Mutations in an antibody Fv against a DUF5655 domain

The binder covered a run of strands and an adjoining helix on a DUF5655 domain-containing protein from unclassified Deltaproteobacteria. This surface mixed exposed aromatic and aliphatic side chains with charged ones. Nothing here was measured: every structure and outcome was a computed prediction.

Target sequence: MAKAQLIYYFKDYLNDEHYVLEQKIYKVEDLDKFPDGIKYSLILFDRKSKNKVLMDNHHPKSHHVHVGDKEFEYHFTNEPKLMQDFKKFVYQYMGVKL

Starting Fv: VH: QVQLVQSGAEVKKPGSSVKVSCKASGGSISYYIISWVRQAPGQGLEWMGWINPMLGKTNYAQKFQGRVIITADESSNTAYMELNSLKSEDTAVYYCAKRGDGDFEYGIYYNQQYGDIWGQGTMVTVSS VL: DIVLTQTPLSLPVSLGDQASISCRSSQSVVDIDGEEDLHWYLQKPGQSPKLLIYKVSNRASGVPDRFSGSGSGTDFTLKISRVEAEDLGVYFCSQEGKGPRITFGAGTKLELK

In silico complex, binder last:
């Protein structure tokens, strides 16, 4: 059984609990399922509208971005760029500056 | 293995500032959410704030807002806490701390909690 | 801000006794996922605090099973089933509930009679 090591975790509530931010990044050994050696879940959730921006790379799907009900492929490069892009998507689609 | 090593003890005058360092090893500081906690002699623990270097965000306890600056420098793998306008009641041991790394077995999630790994503490004495 | 009230502030014991320490929060620490980020630390003289129990009832790595945590909502308890000399020191509860702020209880000193 391949282990996944949690290397980054952050959770926060924004704008008087209007938004829930949760971010997880794992280093993973299973390169067949996760060729980049990482697994992640980055979400900003609007508790009132139920809108969200979610970036994840769950198997068998690869890297992707969810905006509300829509889903887009995401071109992954590295963790710092991933985080920069998450902030950009959150601002672009939900108007929240992280 | 992750370790946090802090700078040495300091003696300061009222009105001055102190900057305590917290050097990480065993991983990149960019992944560490670093909290700063202080403890006056014979007293309890008091949270001062945290930094999330990955997001470039800080959060400060209301009591310290405007007096504390928490930063991180990726090139030196070091976090810093600067406390300004020092008073005698700021005499304390200052700790940095981070959440420990978690393990995740496939299909089962286990996460380490806040404050699992602590620096050794830095005594700051404020006296005239 | 959430205030954590610990009782007692001092707990004299004999080795082998059972010890019980209370932490009460001024408001619920339950987040929207149903998790309770209520933790317990032990600080021995001259040392940094060390995590004992996280999220109410989970023992940290290397913590003996004589330590147990329980409670929910606003009332939490740390129990030591059989106190040993290495358990002496000051116990703190902490929380980060629904907000970004972390608070600590004032501490409970576990000491020999």
């Amino acid at each position: 059984m391949a282990k996944a090591q949690l290397i980054y975790y952050f959770k926060d509530y924004l704008n008087d609990e209007h938004y829930v931010l949760e971010q997880k990044i794992y280093k993973v050994e299973d390169l067949d399922k996760f060729p980049d050696g990482i697994k992640y879940s980055l979400i900003l959730f609007d508790r009132k509208s139920k809108n969200k921006v979610l970036m994840d790379n769950h198997h068998p799907k690869s890297h992707h971005v969810h905006v509300g009900d829509k889903e887009f492929e995401y071109h992954f490069t590295n963790e710092p760029k991933l985080m920069q892009d998450f902030k950009k998507f959150v601002y672009q689609y939900m108007g929240v500056k992280l | 293995q992750v370790q946090l090593v802090q700078s040495g003890a300091e003696v300061k005058k009222p009105g001055s500032s102190v900057k305590v360092s917290c050097k990480a090893s065993g991983g990149s500081i960019s992944y560490y959410i670093i909290s700063w906690v202080r403890q006056a002699p014979g007293q309890g623990l008091e949270w001062m704030g945290w930094i999330n270097p990955m997001l470039g965000k800080t959060n400060y306890a209301q009591k310290f807002q405007g007096r504390v600056i928490i930063t991180a420098d990726e090139s030196s793998n070091t976090a810093y806490m600067e406390l300004n306008s020092l008073k005698s009641e700021d005499t304390a041991v200052y700790y940095c701390a981070k959440r420990g790394d978690g393990d995740f077995e496939y299909g089962i999630y286990y996460n380490q909690q806040y404050g699992d790994i602590w620096g050794q503490g830095t005594m700051v004495t404020v006296s005239s | 801000d959430i205030v954590l009230t610990q009782t007692p502030l001092s707990l004299p014991v004999s080795l082998g006794d059972q010890a019980s320490i209370s932490c009460r929060s001024s408001q619920s620490v339950v987040d929207i996922d149903g998790e309770e980020d209520l933790h317990w630390y032990l600080q021995k003289p001259g040392q940094s605090p060390k995590l004992l129990i996280y999220k109410v009832s989970n023992r940290a790595s290397g913590v003996p099973d004589r330590f147990s945590g329980s409670g929910s909502g606003t009332d939490f308890t740390l129990k030591i089933s059989r106190v040993e000399a290495e358990d002496l020191g000051v116990y703190f509860c902490s929380q980060e509930g629904k907000g970004p702020r972390i608070t600590f209880g004032a501490g409970t000193k576990l000491e020999l009679k």

Numbering ran sequentially along each chain. H: and L: mark the binder's heavy and light chains, and unprefixed residues belong to the target. Initially, CDR-H1 and CDR-H2 gathered around Tyr8 and Phe10, CDR-H3 followed the N-terminal strand, and CDR-L1 lay by Lys11 and Tyr13. Each step was made on the running best and compared with it.

Step 1, H:F104Y with L:K98Q, was predicted to be severely damaging. In CDR-H3, H:Phe104 had packed against Ala4 and Tyr26 and shared a backbone hydrogen bond with Ala4. In CDR-L3, L:Lys98 had only grazed Tyr13 and Glu17. The variant could not be placed reliably, leaving the cause open.

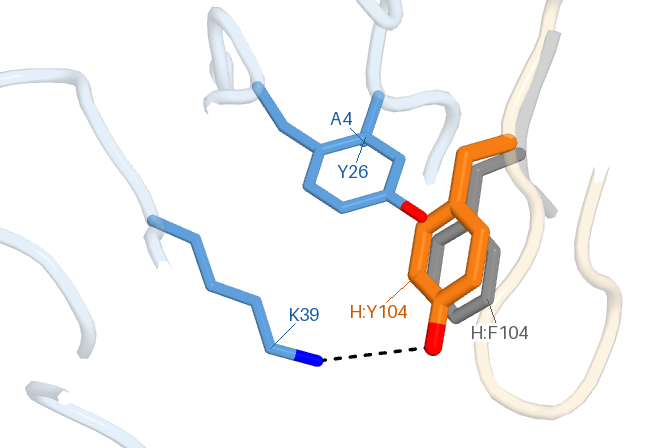
H:F104Y near Ala4, Tyr26 and Lys39, with the old side chain gray, the new one orange and target residues blue. Each close-up shows one of several predicted models, with close polar atoms joined by dashes; only those that persist from model to model count as bonds in the text.

Step 2 paired H:F104L with H:Y106M, for a predicted loss. The leucine kept none of the phenylalanine's steady contacts, position 106 moved from Met1 to Lys39, and the pose shifted. Removing two rings may have unsettled CDR-H3.

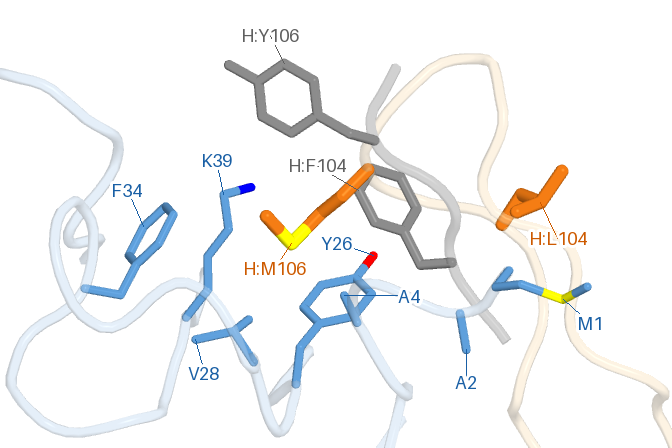
H:F104L and H:Y106M with Met1, Ala4, Tyr26 and Lys39.

In step 3, H:S30R and H:K57R were expected to help. Neither original residue had held a steady contact, whereas H:Arg30 in CDR-H1 formed a salt bridge with Glu79 and H:Arg57 in CDR-H2 formed one with Asp12. Arginine's reach probably suited these outlying acids. L:Asp31 also gained a hydrogen bond to Tyr13, and this design became the running best.

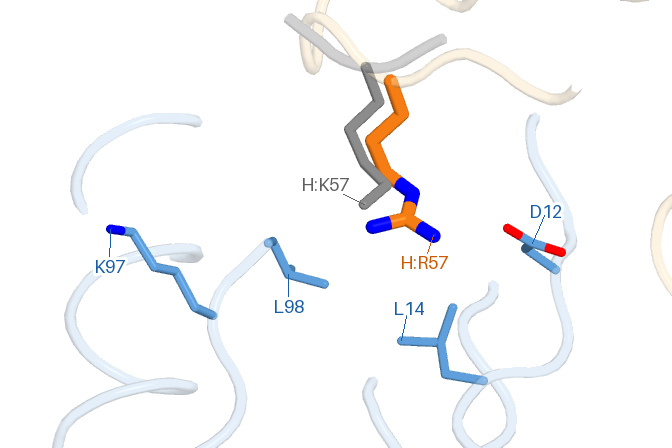
H:K57R beside Asp12, Leu14 and Lys97.

H:L55Y and L:K98L, in step 4, brought a large predicted loss. H:Leu55 had rested on Phe10 and Met83, and L:Lys98 had brushed Glu17. Tyrosine may have been too bulky between strand and helix, but no dependable pose emerged to show it.

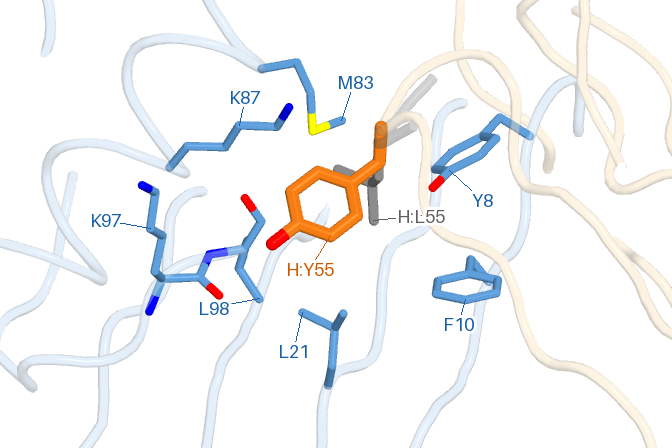
H:L55Y laid onto the earlier design's pose, near Phe10, Met83 and Lys87.

Step 5, H:D101Q with L:D31N, was predicted to be advantageous. H:Asp101 had lain against the nonpolar Leu6, and the neutral glutamine instead hydrogen-bonded to the Ile7 backbone. L:Asn31 gave up the salt bridge to Lys11 but kept the hydrogen bond and packing with Tyr13, while H:Glu105 gained a salt bridge to Lys24. Amides may have cost less to bury than acids. Both mutations were kept.

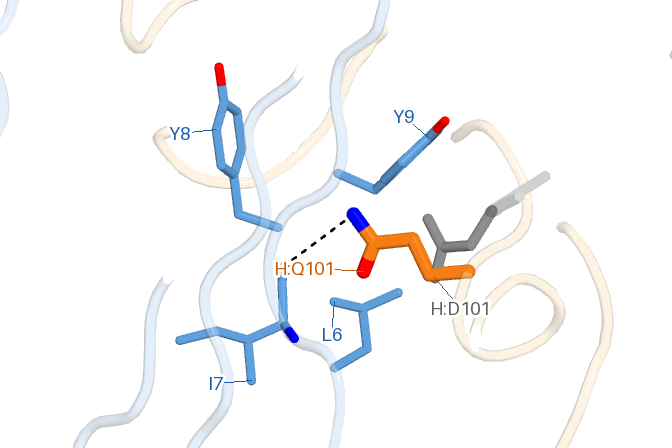
H:D101Q alongside Leu6, Ile7, Tyr8 and Tyr9.

A predicted gain came from H:M54L and L:P100L in step 6. H:Leu54 retained Tyr8 and Met83 and exchanged Glu79 for Pro80. In CDR-L3, L:Leu100 packed on Phe10 and Asp12, where proline had scarcely reached Asp12. H:Asn52 added packing on Tyr8, and H:Leu55 added packing and a backbone hydrogen bond with Lys87. Both salt bridges from step 3 disappeared, so better nonpolar packing apparently outweighed them. This became the running best.

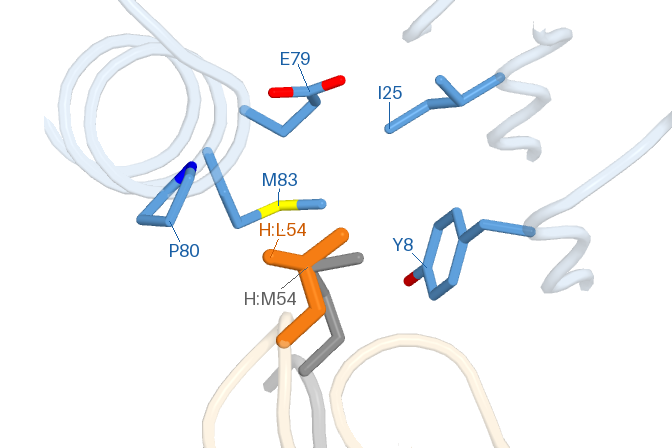
H:M54L among Tyr8, Glu79, Pro80 and Met83.

Step 7 introduced H:Q101Y and H:I108Y, which were predicted to be tolerated. H:Gln101 by now packed on Tyr9, and tyrosine added Leu6. H:Tyr108 reached Met1 where isoleucine had no steady partner, and H:Ile33 picked up Tyr8. The extra contacts brought no evident benefit, and the running best stood.

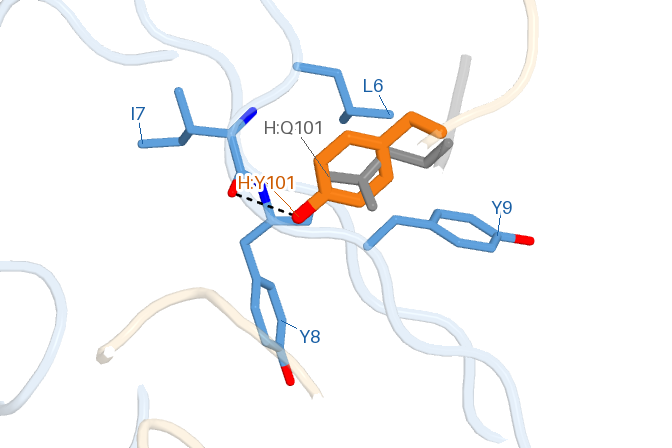
H:Q101Y beside Leu6 and Tyr9.

H:Y109V with L:I32V, in step 8, was expected to be neutral. H:Tyr109 had little to lose beyond a glancing contact with Ala2, and L:Val32 still met Tyr13, Glu17 and Arg47, as isoleucine had. Neither mutation was kept.

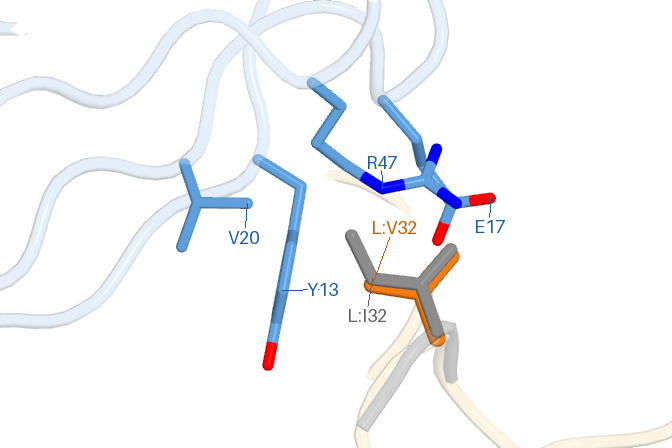
L:I32V with Tyr13, Glu17 and Arg47.

In step 9, H:Y31N and L:K98Y were expected to hurt badly. H:Tyr31 had spanned Ile7, Tyr8 and Glu79, and L:Lys98 had lain against Glu17. The variant had no trustworthy pose. Losing the broad tyrosine ring was one plausible cause, and losing a positive charge beside Glu17 was another.

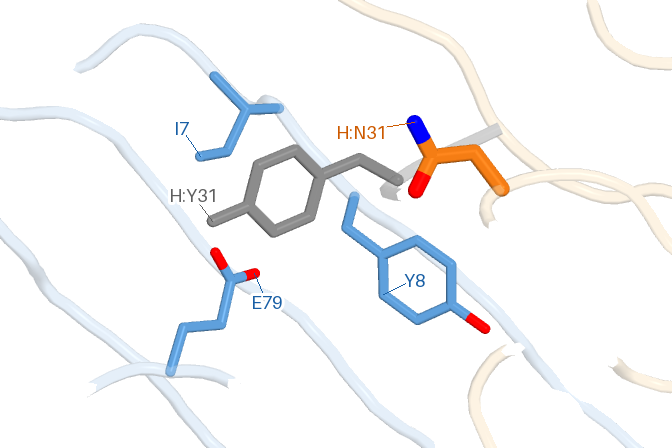
H:Y31N near Ile7, Tyr8 and Glu79.

Step 10 restored two starting residues through H:R30S and H:L54M, at a predicted loss. Both positions let go of Pro80, although methionine still touched Tyr8 and Met83, and H:Tyr31 lost Glu79. The hold on the start of the helix therefore seemed to matter.

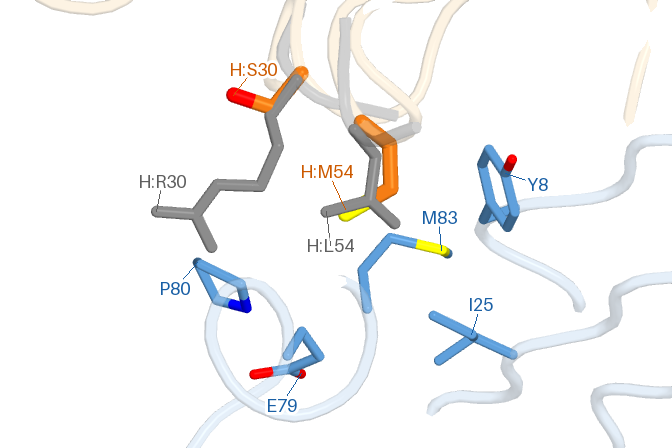
H:R30S and H:L54M with Tyr8, Glu79, Pro80 and Met83.

Step 11, H:L54Y with L:I32A, was predicted to be damaging. H:Tyr54 kept Tyr8 and Met83, added Ile25 and Glu79, and hydrogen-bonded to the Glu79 backbone, but it left Pro80. H:Tyr31 lost Glu79, and the short L:Ala32 missed Arg47. The new contacts apparently did not compensate.

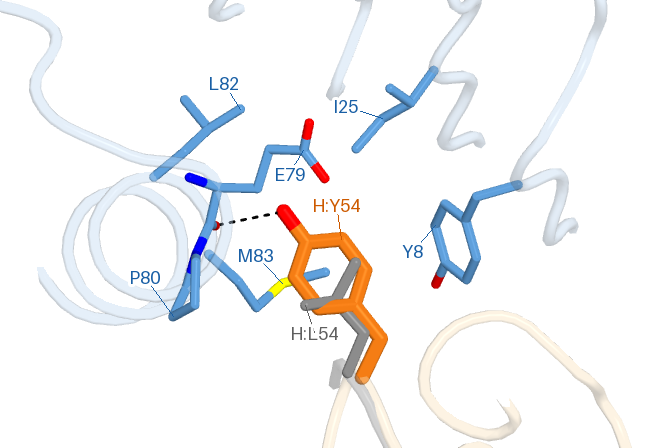
H:L54Y among Tyr8, Ile25, Glu79, Pro80 and Met83.

No real change was predicted for H:Q101V and H:Y110W in step 12. Valine touched Leu6 instead of Tyr9, while tryptophan lost the Leu6 contact that H:Tyr110 had made. One contact may have replaced the other, and the running best was retained.

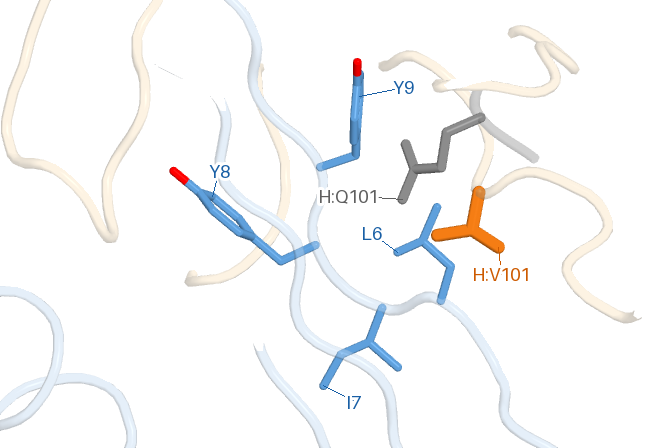
H:Q101V next to Leu6 and Tyr9.

Step 13 combined H:L55K and H:Y106F, with a heavy predicted loss. H:Leu55 had nestled among Phe10, Met83, Lys87 and Leu98. Lysine kept Phe10, met Tyr8 and hydrogen-bonded to Gln23, but abandoned the rest, including the backbone bond to Lys87. A positive charge probably fitted poorly in this greasy site beside another lysine. H:Phe106 also lost Lys39, while L:Ile32 gained Val20.

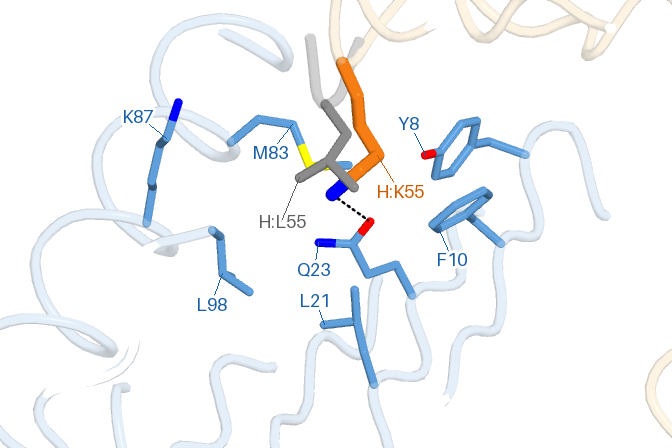
H:L55K with Phe10, Gln23, Met83, Lys87 and Leu98.

H:R30K and H:I33L were expected to hurt in step 14. Lysine only skimmed Pro80, where arginine had packed, and H:Tyr31 again lost Glu79. H:Leu33 met Phe10 as isoleucine had, so the visible changes pointed toward position 30 without isolating it.

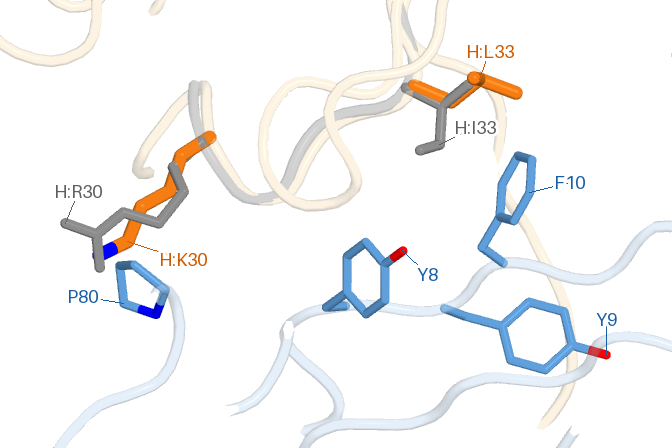
H:R30K and H:I33L with Tyr8, Phe10 and Pro80.

Step 15, H:Y109W with L:G99S, was predicted to be tolerated. Both sites were marginal: tryptophan lost the faint Ala2 contact, and serine grazed Asp12 where glycine had grazed Asp12 and Tyr13. H:Asp103 gained packing on Lys24. The pair was not carried forward.

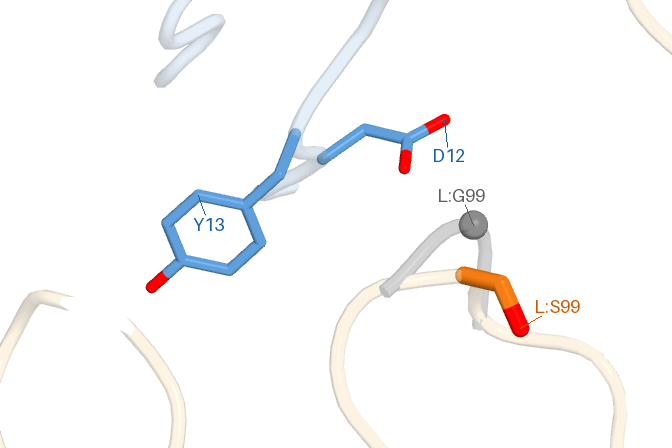
L:G99S beside Asp12 and Tyr13.

In step 16, H:Y106I and L:N31W were predicted to be strongly damaging. Isoleucine lost the tyrosine's contact with Lys39. L:Trp31 still packed on Tyr13 but no longer hydrogen-bonded to it, and L:Ile32 lost Glu17. The large ring may have crowded CDR-L1.

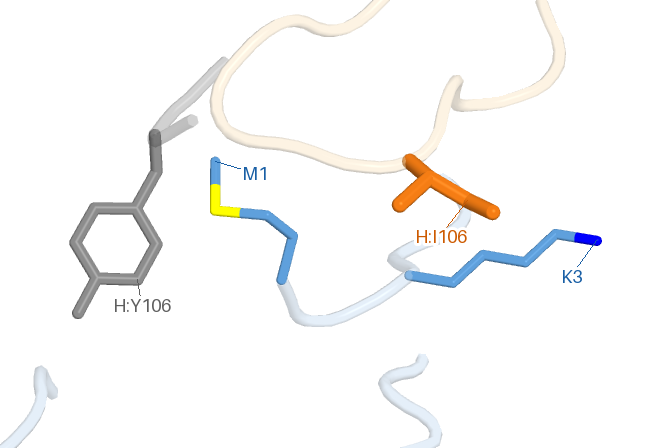
H:Y106I near Met1 and Lys3, with the old binder laid onto the new pose.

The overall best was the design from step 6, carrying H:S30R, H:M54L, H:K57R, H:D101Q, L:D31N and L:P100L. It had a confidently modelled interface and represented a large predicted gain over the start.

Final Fv: VH: QVQLVQSGAEVKKPGSSVKVSCKASGGSIRYYIISWVRQAPGQGLEWMGWINPLLGRTNYAQKFQGRVIITADESSNTAYMELNSLKSEDTAVYYCAKRGQGDFEYGIYYNQQYGDIWGQGTMVTVSS VL: DIVLTQTPLSLPVSLGDQASISCRSSQSVVNIDGEEDLHWYLQKPGQSPKLLIYKVSNRASGVPDRFSGSGSGTDFTLKISRVEAEDLGVYFCSQEGKGLRITFGAGTKLELK

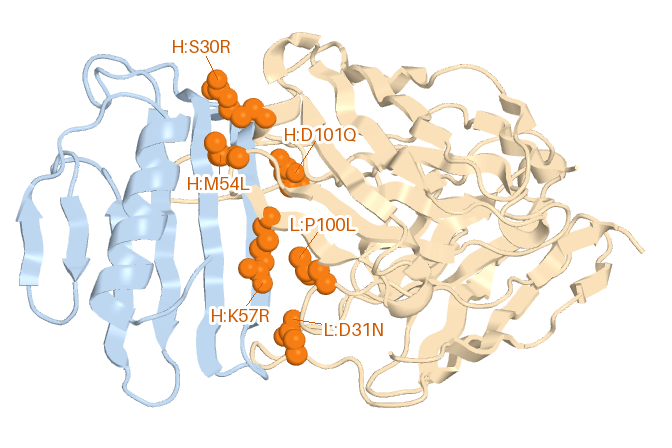
The final complex, with the target pale blue, the binder pale orange and side chains differing from the start as orange spheres.

Overall, the predictions favored close nonpolar packing around Tyr8, Phe10 and the helix face of Pro80, Met83 and Lys87. Leucines at H:54, H:55 and L:100 supplied it, supported by H:Tyr31, H:Ile33, H:Trp50 and H:Asn52, which also hydrogen-bonded to Tyr8. Arginine at H:30 covered Pro80 better than serine or lysine. Around Tyr13, the preferred arrangement was a small hydrogen-bonding residue at L:31 with isoleucine or valine at L:32. Acids at L:33, H:103 and H:105 paired with Lys11 and Lys24. H:101 accepted varied neutral side chains, and H:109 appeared permissive.

The predictions argued against tyrosine at H:54, tyrosine or lysine at H:55, and tryptophan at L:31. Every variant that replaced H:Tyr31, H:Phe104, H:Tyr106 or L:Lys98 also fared worse, and all three lacking L:Lys98 had no reliable pose. Because mutations always came in pairs, these preferences remained inferences, with no single substitution shown to be responsible.